The target was a NUDIX domain-containing protein from unclassified Theionarchaea, and the sequence used may represent a single domain of it.

Target sequence: MRDVVTAVLKRGDKILLVKRGVLVNTFKEKWSCISGRMESTPLESVLKEIYEETGLSSNQVTLVKEGKVLQARGEHIQFRVHPFLFEVNCSEIRLNWENTEYRWVHPEEIGTYETVPRLRETIESVLNEWDLT

The site centered on an exposed strand, flanked by helices and the target's C-terminal segment. The binder was an antibody Fv.

Starting design: VH: EVQLVESGGGLVQPGGSLRLSCAASGFGEYSPRFHWVRQAPGKGLEWVASINTNTGDTSYADSVKGRFTISADTSKNTAYLQMNSLRAEDTAVYYCARPAYGSGYYISDMAYWGQGTLVTVSS VL: DIQMTQSPSSLSASVGDRVTITCRASQSISVIVAWYQQKPGKAPKLLIYSNSKLQSGVPSRFSGSRSGTDFTLTISSLQPEDFATYYCQQFDFRKYIYTFGQGTKVEIK

Predicted structure:
């Protein structure tokens, strides 16, 4: 069982998806939200992952919601996902080595992407249509 | 149908202790957070403490650190505030509050409030 | 720590007036604000959350906005039931600290 944090980053009515690169250990070339292993408190961990993977510092994001912990099954490992919703004040993204592309997408478009397991459920755990207005 | 009911308030001497309870009922899916907020007579609102009942994480206002302890019993859907070393300036109505829930819970707001319980710290 | 300075401390207004109440944060970043109404002997009632979102059941004459470090509650046309005390409240998610403004009492002129 592995604990991970996931940041659903929204800007207006769009959310950020990132494409995992070929050098990552799991789910190569799959689309995801910002995610990483939980190394400390959930909030400290998610802020660290946001900074490392997007270049956004804690003063460029605002925490809006915390979600229920979700269980997801990968190939041979189970995850506990700690989801968060952040509003982003800046549209510029600086990817690190872990991700090769990013897109700001409407949540309705998620089904057109090859994603990590249970991404839609993770997003819906912290985001509803009320949040997009 | 959603209710928060505070209890345990009363008159206590300086240096004494009280334990407040906040019983929650009528919540379906709800935030794991409880807050305590107080209001001294004729004064404004002051946040006191909060707990995330799923993680056990707590936070406190500087004015109460080291003297007050927030806790919870999830089997009873109840939060507690243990108040020790009470001072005259702790005299207030103490409210329990919780954020809204719906696809997660909003962390910054306090959508539900109890009616409050009065704590009087006086010789 | 983020400090919230609420102004004015009180105001007198007539029914139908436009009323504006401001909270200023000591820093502009990573702050979101909620607004509450409180009548004597009652618990506070949430009006606005996340700077500008209207709580369910709250009349549309209430609105919230942000400009830099200034957060504003506006009542577009004051009604008799709006005479109350109003509080802003911020959350510093980096420190997990909640802070209320000092309050603004809105009185009948």
């Amino acid at each position: 069982m592995r604990d991970v944090v996931t940041a659903v980053l929204k800007r207006g009515d769009k959310i950020l998806l990132v494409k995992r690169g070929v050098l990552v250990n799991t789910f190569k070339e799959k689309w995801s939200c910002i995610s990483g292993r939980m190394e400390s408190t959930p909030l400290e961990s998610v802020l660290k992952e946001i900074y490392e993977e997007t270049g956004l510092s804690s003063n460029q994001v605002t925490l809006v919601k915390e979600g229920k912990v979700l269980q997801a099954r990968g190939e041979h490992i189970q995850f506990r996902v700690h989801p968060f919703l952040f509003e982003v004040n800046c549209s510029e993204i600086r990817l690190n080595w872990e991700n090769t592309e990013y897109r700001w997408v409407h949540p309705e478009e998620i089904g057109t992407y090859e994603t990590v397991p249970r991404l839609r459920e993770t997003i819906e755990s912290v985001l509803n249509e009320w949040d997009l207005t | 149908e959603v209710q928060l009911v505070e209890s345990g308030g009363g008159l206590v001497q300086p240096g004494g202790s009280l334990r407040l309870s906040c019983a929650a009922s009528g919540f379906g899916e709800y935030s794991p957070r409880f807050h305590w907020v107080r209001q001294a007579p004729g004064k404004g609102l002051e946040w006191v403490a909060s707990i995330n009942t799923n993680t056990g994480d707590t936070s406190y206002a500087d004015s109460v650190k080291g003297r007050f302890t927030i806790s919870a019993d999830t089997s009873k859907n109840t939060a507690y505030l243990q108040m020790n070393s009470l001072r005259a300036e702790d005299t207030a109505v103490y409210y329990c509050a919780r954020p809204a829930y719906g696809s997660g819970y909003y962390i910054s707001d306090m959508a539900y409030w109890g009616q409050g319980t009065l704590v009087t710290v006086s010789s | 720590d983020i400090q919230m300075t609420q102004s004015p401390s009180s105001l007198s207004a007539s029914v139908g007036d436009r009323v504006t109440i401001t909270c200023r944060a000591s820093q502009s970043i990573s702050v979101i604000v909620a607004w509450y109404q409180q009548k004597p002997g009652k618990a506070p009632k949430l009006l606005i959350y996340s700077n500008s979102k209207l709580q369910s059941g709250v009349p549309s004459r209430f609105s919230g906005s942000r400009s830099g470090t200034d957060f504003t509650l506006t009542i577009s046309s004051l009604q008799p039931e709006d005479f109350a005390t109003y509080y802003c409240q911020q959350f510093d998610f980096r420190k997990y600290i909640y802070t209320f403004g000092q309050g603004t009492k809105v009185e009948i002129k």

All structures and binding effects described here were computed, and none was measured. Numbering is sequential along each chain. Binder residues carry the label VH or VL, and unlabeled residues belong to the target.

In the starting model, CDR-H3 ran alongside the strand at L63 to E66 and reached E124, S125 and D131, while VL covered the neighboring surface around L43, L47 and S58 to L63. Each variant was compared with the template, the best design up to that point.

## Variant 1: VH G104L

VH G104, in CDR-H3, formed a backbone-to-backbone hydrogen bond with S125. Its replacement by leucine was strongly disfavored by the calculation. The variant could not be placed reliably on the target, probably because such a close backbone approach left little room for a side chain.

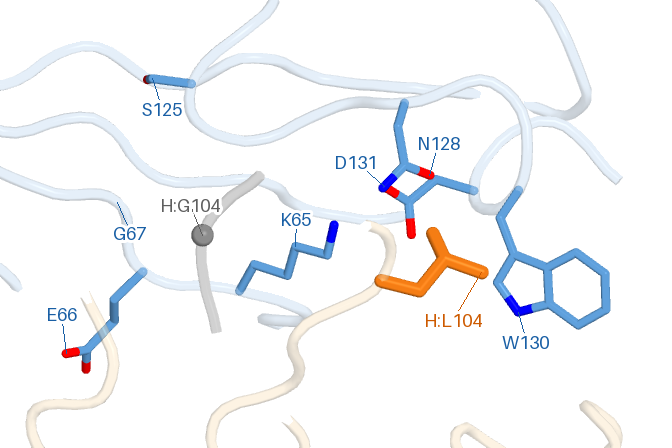
VH G104L overlaid on the template's pose near K65, E66 and S125, with the old side chain in gray, the new one in orange and target residues in blue. In every panel, a dashed line is a polar contact in that particular model; the text goes by what most predictions agree on, which may be fewer bonds.

## Variant 2: VL F91W

This mutation enlarged a CDR-L3 phenylalanine that only grazed L63. It was predicted to weaken binding greatly, and no dependable complex emerged. So light a contact did not explain the result, although the larger ring may have crowded the adjacent loops.

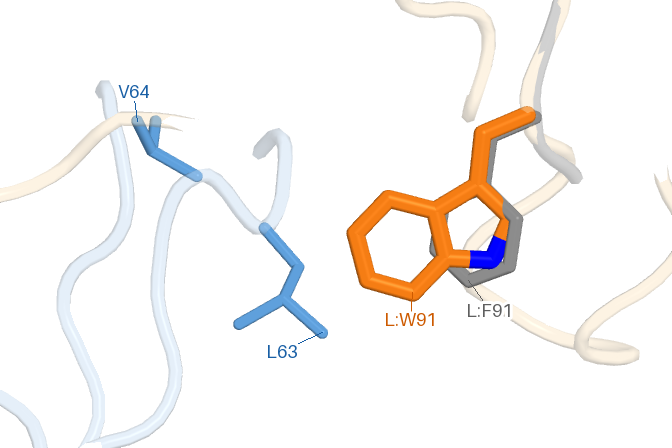
VL F91W overlaid on the template's pose, with L63 and V64.

## Variant 3: VH S103D

In CDR-H3, VH S103 hydrogen-bonded through its backbone to K65 and also bonded to the backbone of E124. The calculation strongly disfavored aspartate here. With the binding mode left uncertain, a plausible reading was that the site required a small, neutral hydroxyl, which can donate a hydrogen bond to a backbone carbonyl as a carboxylate cannot.

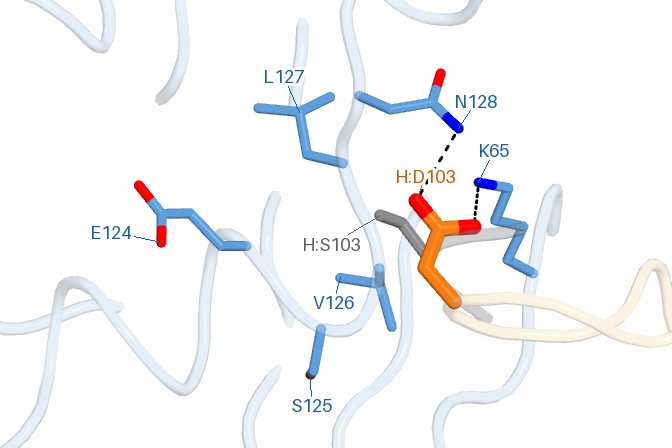
VH S103D with K65 and the stretch from E124 to N128.

## Variant 4: VH Y106D

The CDR-H3 residue VH Y106 lay against V64 and K65 and hydrogen-bonded to D131. Aspartate was predicted to weaken binding sharply, and the model settled on no clear orientation. The mutation removed a broad packing surface and probably brought a negative charge toward the acidic D131.

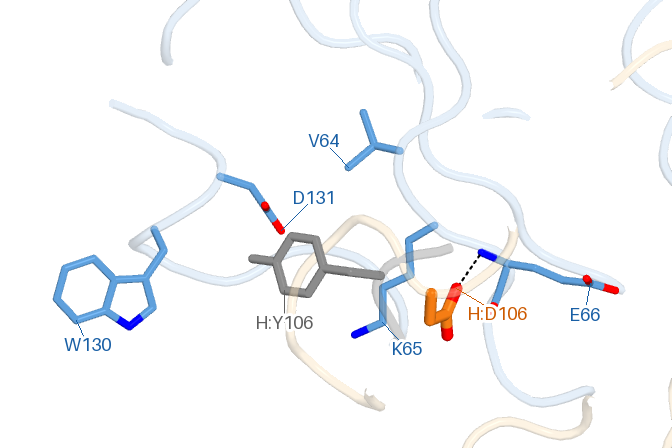
VH Y106D with V64, K65, E66, W130 and D131.

## Variant 5: VL S50D

VL S50, in CDR-L2, made only marginal contact with V64. The change to aspartate was heavily disfavored by the calculation, which found no convincing complex. A carboxylate beside valine may have shed water without gaining a partner, though the original contact offered little evidence.

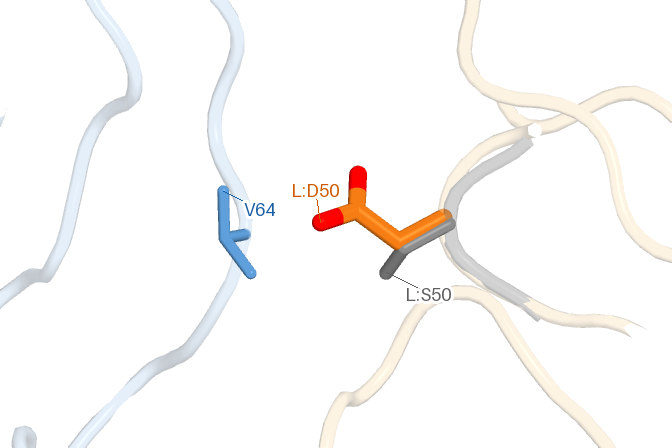
VL S50D overlaid on the template's pose, with V64.

## Variant 6: VH S103I

Isoleucine replaced the serine that linked CDR-H3 to K65 and the E124 backbone. A large weakening of binding was predicted, with no trustworthy placement of the Fv. Since both a charged and a hydrophobic replacement had fared poorly, the likely common cause was loss of serine's small size and hydroxyl.

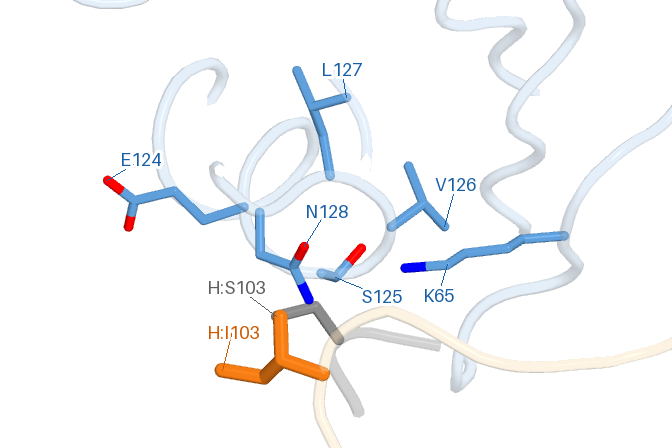
VH S103I overlaid on the template's pose, with K65 and E124 to N128.

## Variant 7: VH G104H

Histidine was introduced at the glycine whose backbone paired with that of S125. The calculation disfavored it by a wide margin and yielded no well-defined complex. A polar ring did no better than leucine, suggesting that the obstacle was bulk, or a backbone conformation accessible mainly to glycine.

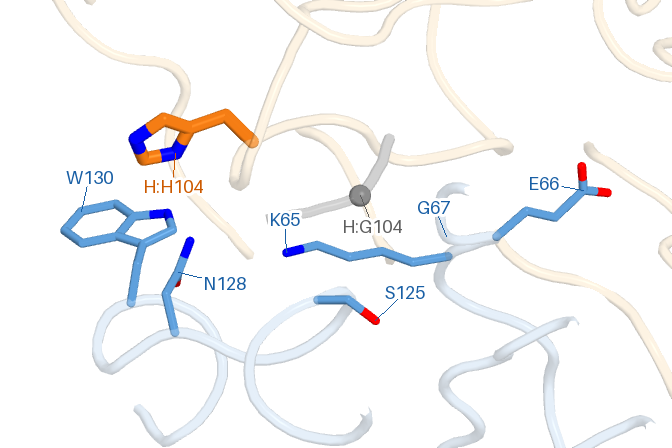
VH G104H overlaid on the template's pose near K65, E66, G67 and S125.

## Variant 8: VH I107E

VH I107, in CDR-H3, packed against L63 and E66 and shared a backbone hydrogen bond with V64. Glutamate was predicted to weaken binding severely. The Fv's position became uncertain, consistent with an acid being poorly accommodated between a leucine and another glutamate. The starting design remained the template.

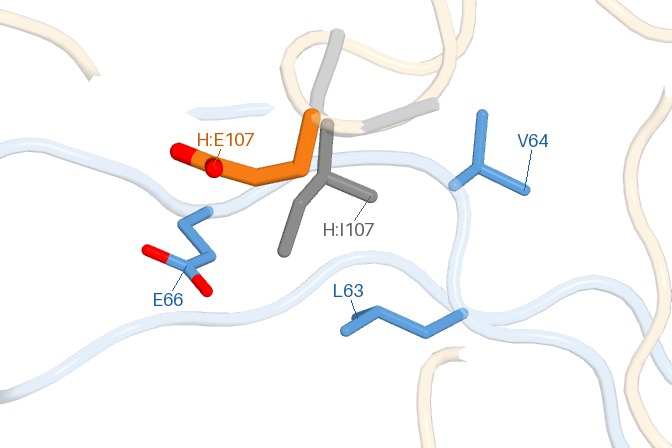
VH I107E overlaid on the template's pose, with L63, V64 and E66.

## Variant 9: VL I32H

VL I32, in CDR-L1, rested against T62. The mutation to histidine was favored by the calculation, and this variant became the template. VL H32 kept the T62 contact and added a hydrogen bond to E87, so the imidazole appeared to suit a position needing both packing and polarity. Hydrogen bonds also formed elsewhere, from VH N52 to E66, VL S30 to N89 and VL K53 to T133, and these may have contributed.

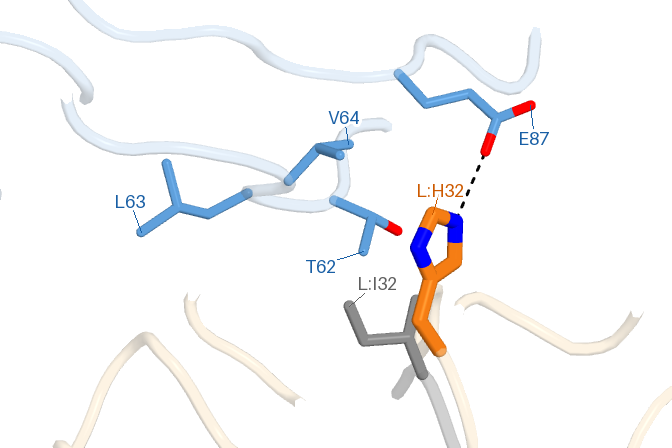
VL I32H with T62, L63, V64 and E87.

## Variant 10: VH Y101D

The CDR-H3 tyrosine VH Y101 brushed K68. Replacing it with aspartate was predicted to weaken binding, and the template was retained. VH D101 made no persistent target contact, despite the nearby lysine. VH T55 gained packing with P42, while VL F93 lost its contact with F86. The short acid was probably unable to reach K68 or to replace the ring's support of the loop.

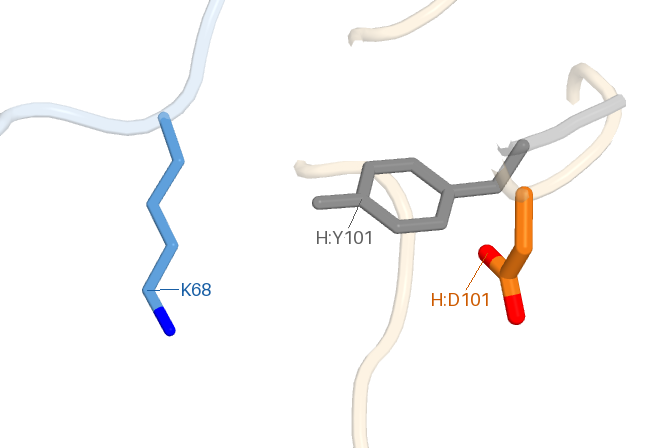
VH Y101D with K68.

## Variant 11: VH I107E

This mutation was tested again, now on the template carrying VL I32H, where the isoleucine still contacted L63, V64 and E66. It was strongly disfavored by the calculation, and again no reliable complex resulted. The added VL contacts evidently could not offset the likely cost of a charge at this packing position.

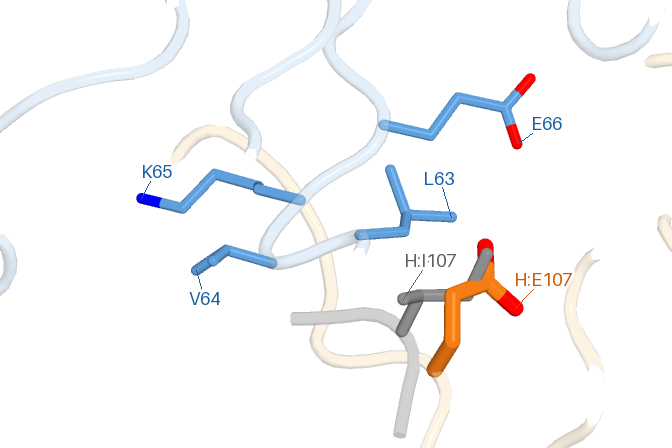
VH I107E with L63, V64, K65 and E66.

## Variant 12: VH N54D

VH N54, in CDR-H2, had no consistent contact with the target. Aspartate was predicted to strengthen binding and was carried forward with VL I32H. VH D54 packed against K68 and V69 and hydrogen-bonded to the V69 backbone. VH P32 also came to rest on K68, and VH Y101 bonded to that residue's backbone.

In exchange, the hydrogen bonds from VH N52 to E66 and VL K53 to T133 disappeared, as did the packing of VL F93 on F86. Attraction to the lysine may have drawn VH toward this target loop, although VH D54 formed no salt bridge in the model.

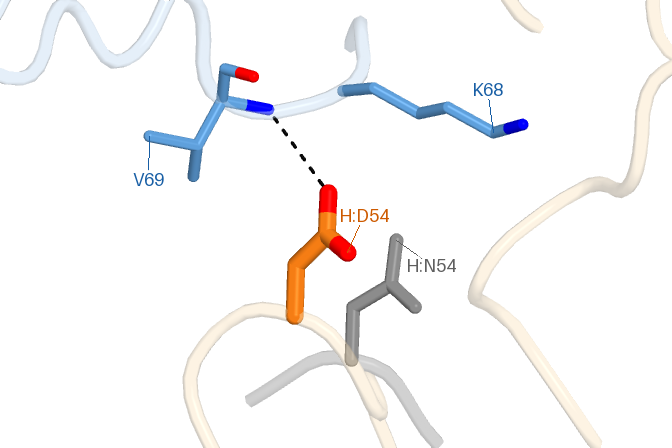
VH N54D with K68 and V69.

## Variant 13: VH R33N

VH R33, in CDR-H1, formed a salt bridge with E66. The calculation strongly disfavored asparagine, leaving the binding mode unresolved. A short, neutral amide offered neither the reach nor the charge of arginine, and probably left E66 uncompensated within the interface.

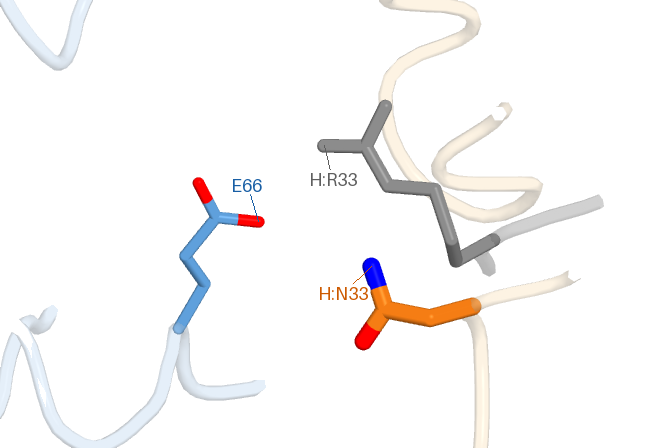
VH R33N with E66.

## Variant 14: VH S103V

In the current template, VH S103 hydrogen-bonded to K65 and to the backbones of E124, V126 and L127, and packed against N128. Valine was predicted to weaken binding greatly, so the template stood. VH V103 merely packed against S125, and the K68 contacts of VH P32, VH D54 and VH Y101 were lost. As with aspartate and isoleucine, the larger side chain probably could not reproduce serine's close hydrogen bonding, and the disturbance appeared to spread across VH.

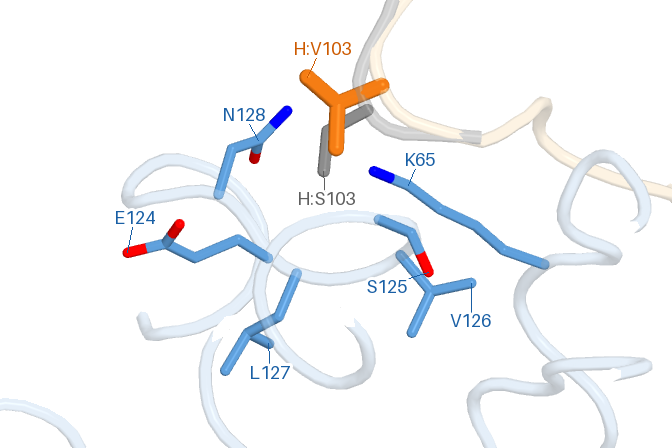
VH S103V with K65 and E124 to N128.

## Variant 15: VH Y30M

VH Y30, in CDR-H1, hydrogen-bonded to K68 through its backbone. Methionine was favored by the calculation and was adopted. VH M30 kept the same bond and made no new target contact, so the contacts did not account for the gain.

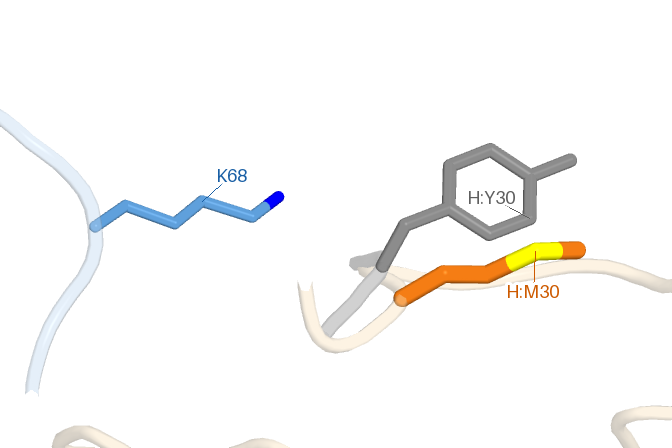
VH Y30M with K68.

## Final design and requirements of the site

The best design combined VL I32H, VH N54D and VH Y30M. It was strongly favored over the starting design by the calculation, and its interface was modeled with confidence.

Final design: VH: EVQLVESGGGLVQPGGSLRLSCAASGFGEMSPRFHWVRQAPGKGLEWVASINTDTGDTSYADSVKGRFTISADTSKNTAYLQMNSLRAEDTAVYYCARPAYGSGYYISDMAYWGQGTLVTVSS VL: DIQMTQSPSSLSASVGDRVTITCRASQSISVHVAWYQQKPGKAPKLLIYSNSKLQSGVPSRFSGSRSGTDFTLTISSLQPEDFATYYCQQFDFRKYIYTFGQGTKVEIK

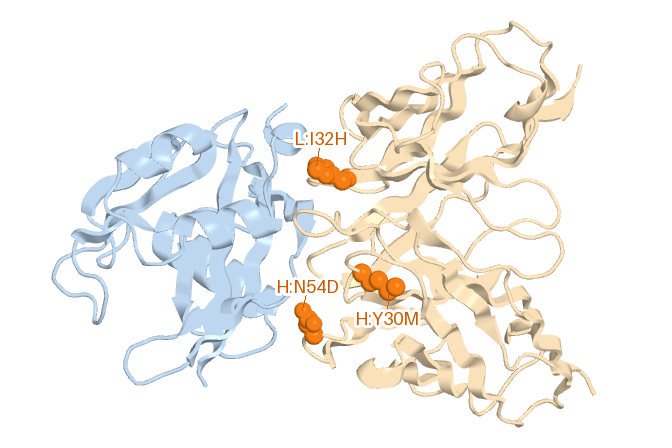
The final complex, with the target in pale blue, the binder in pale orange and the side chains that differ from the start as orange spheres.

The predictions favored a CDR-H3 fitted closely to the target's strand and C-terminal segment. This meant a small hydroxyl at VH 103, glycine at VH 104, an aromatic ring with a hydrogen-bonding tip at VH 106 and a hydrophobic side chain at VH 107. E66 was best met by the long, positive VH R33, with further hydrogen bonds from VH Y105 and VL Y96. These two tyrosines were not varied, nor was VL F93, which covered L47 and V61 to L63.

At the edges, the calculation favored a polar ring at VL 32 to span T62, V64 and E87, and aspartate at VH 54 beside K68 and V69. K68 was also engaged by a salt bridge from VH E29, the backbone of VH M30, and the rings of VH P32 and VH Y101. Methionine was preferred to tyrosine at VH 30, for reasons that remained unclear.

The changes to avoid, according to the predictions, were added bulk at VH 103, VH 104 or VL 91, removal of the charge at VH 33, and acids at VH 101, VH 103, VH 106, VH 107 or VL 50. A new negative charge was favored only at VH 54, where it met the backbone of a lysine-bearing loop at the rim of the site.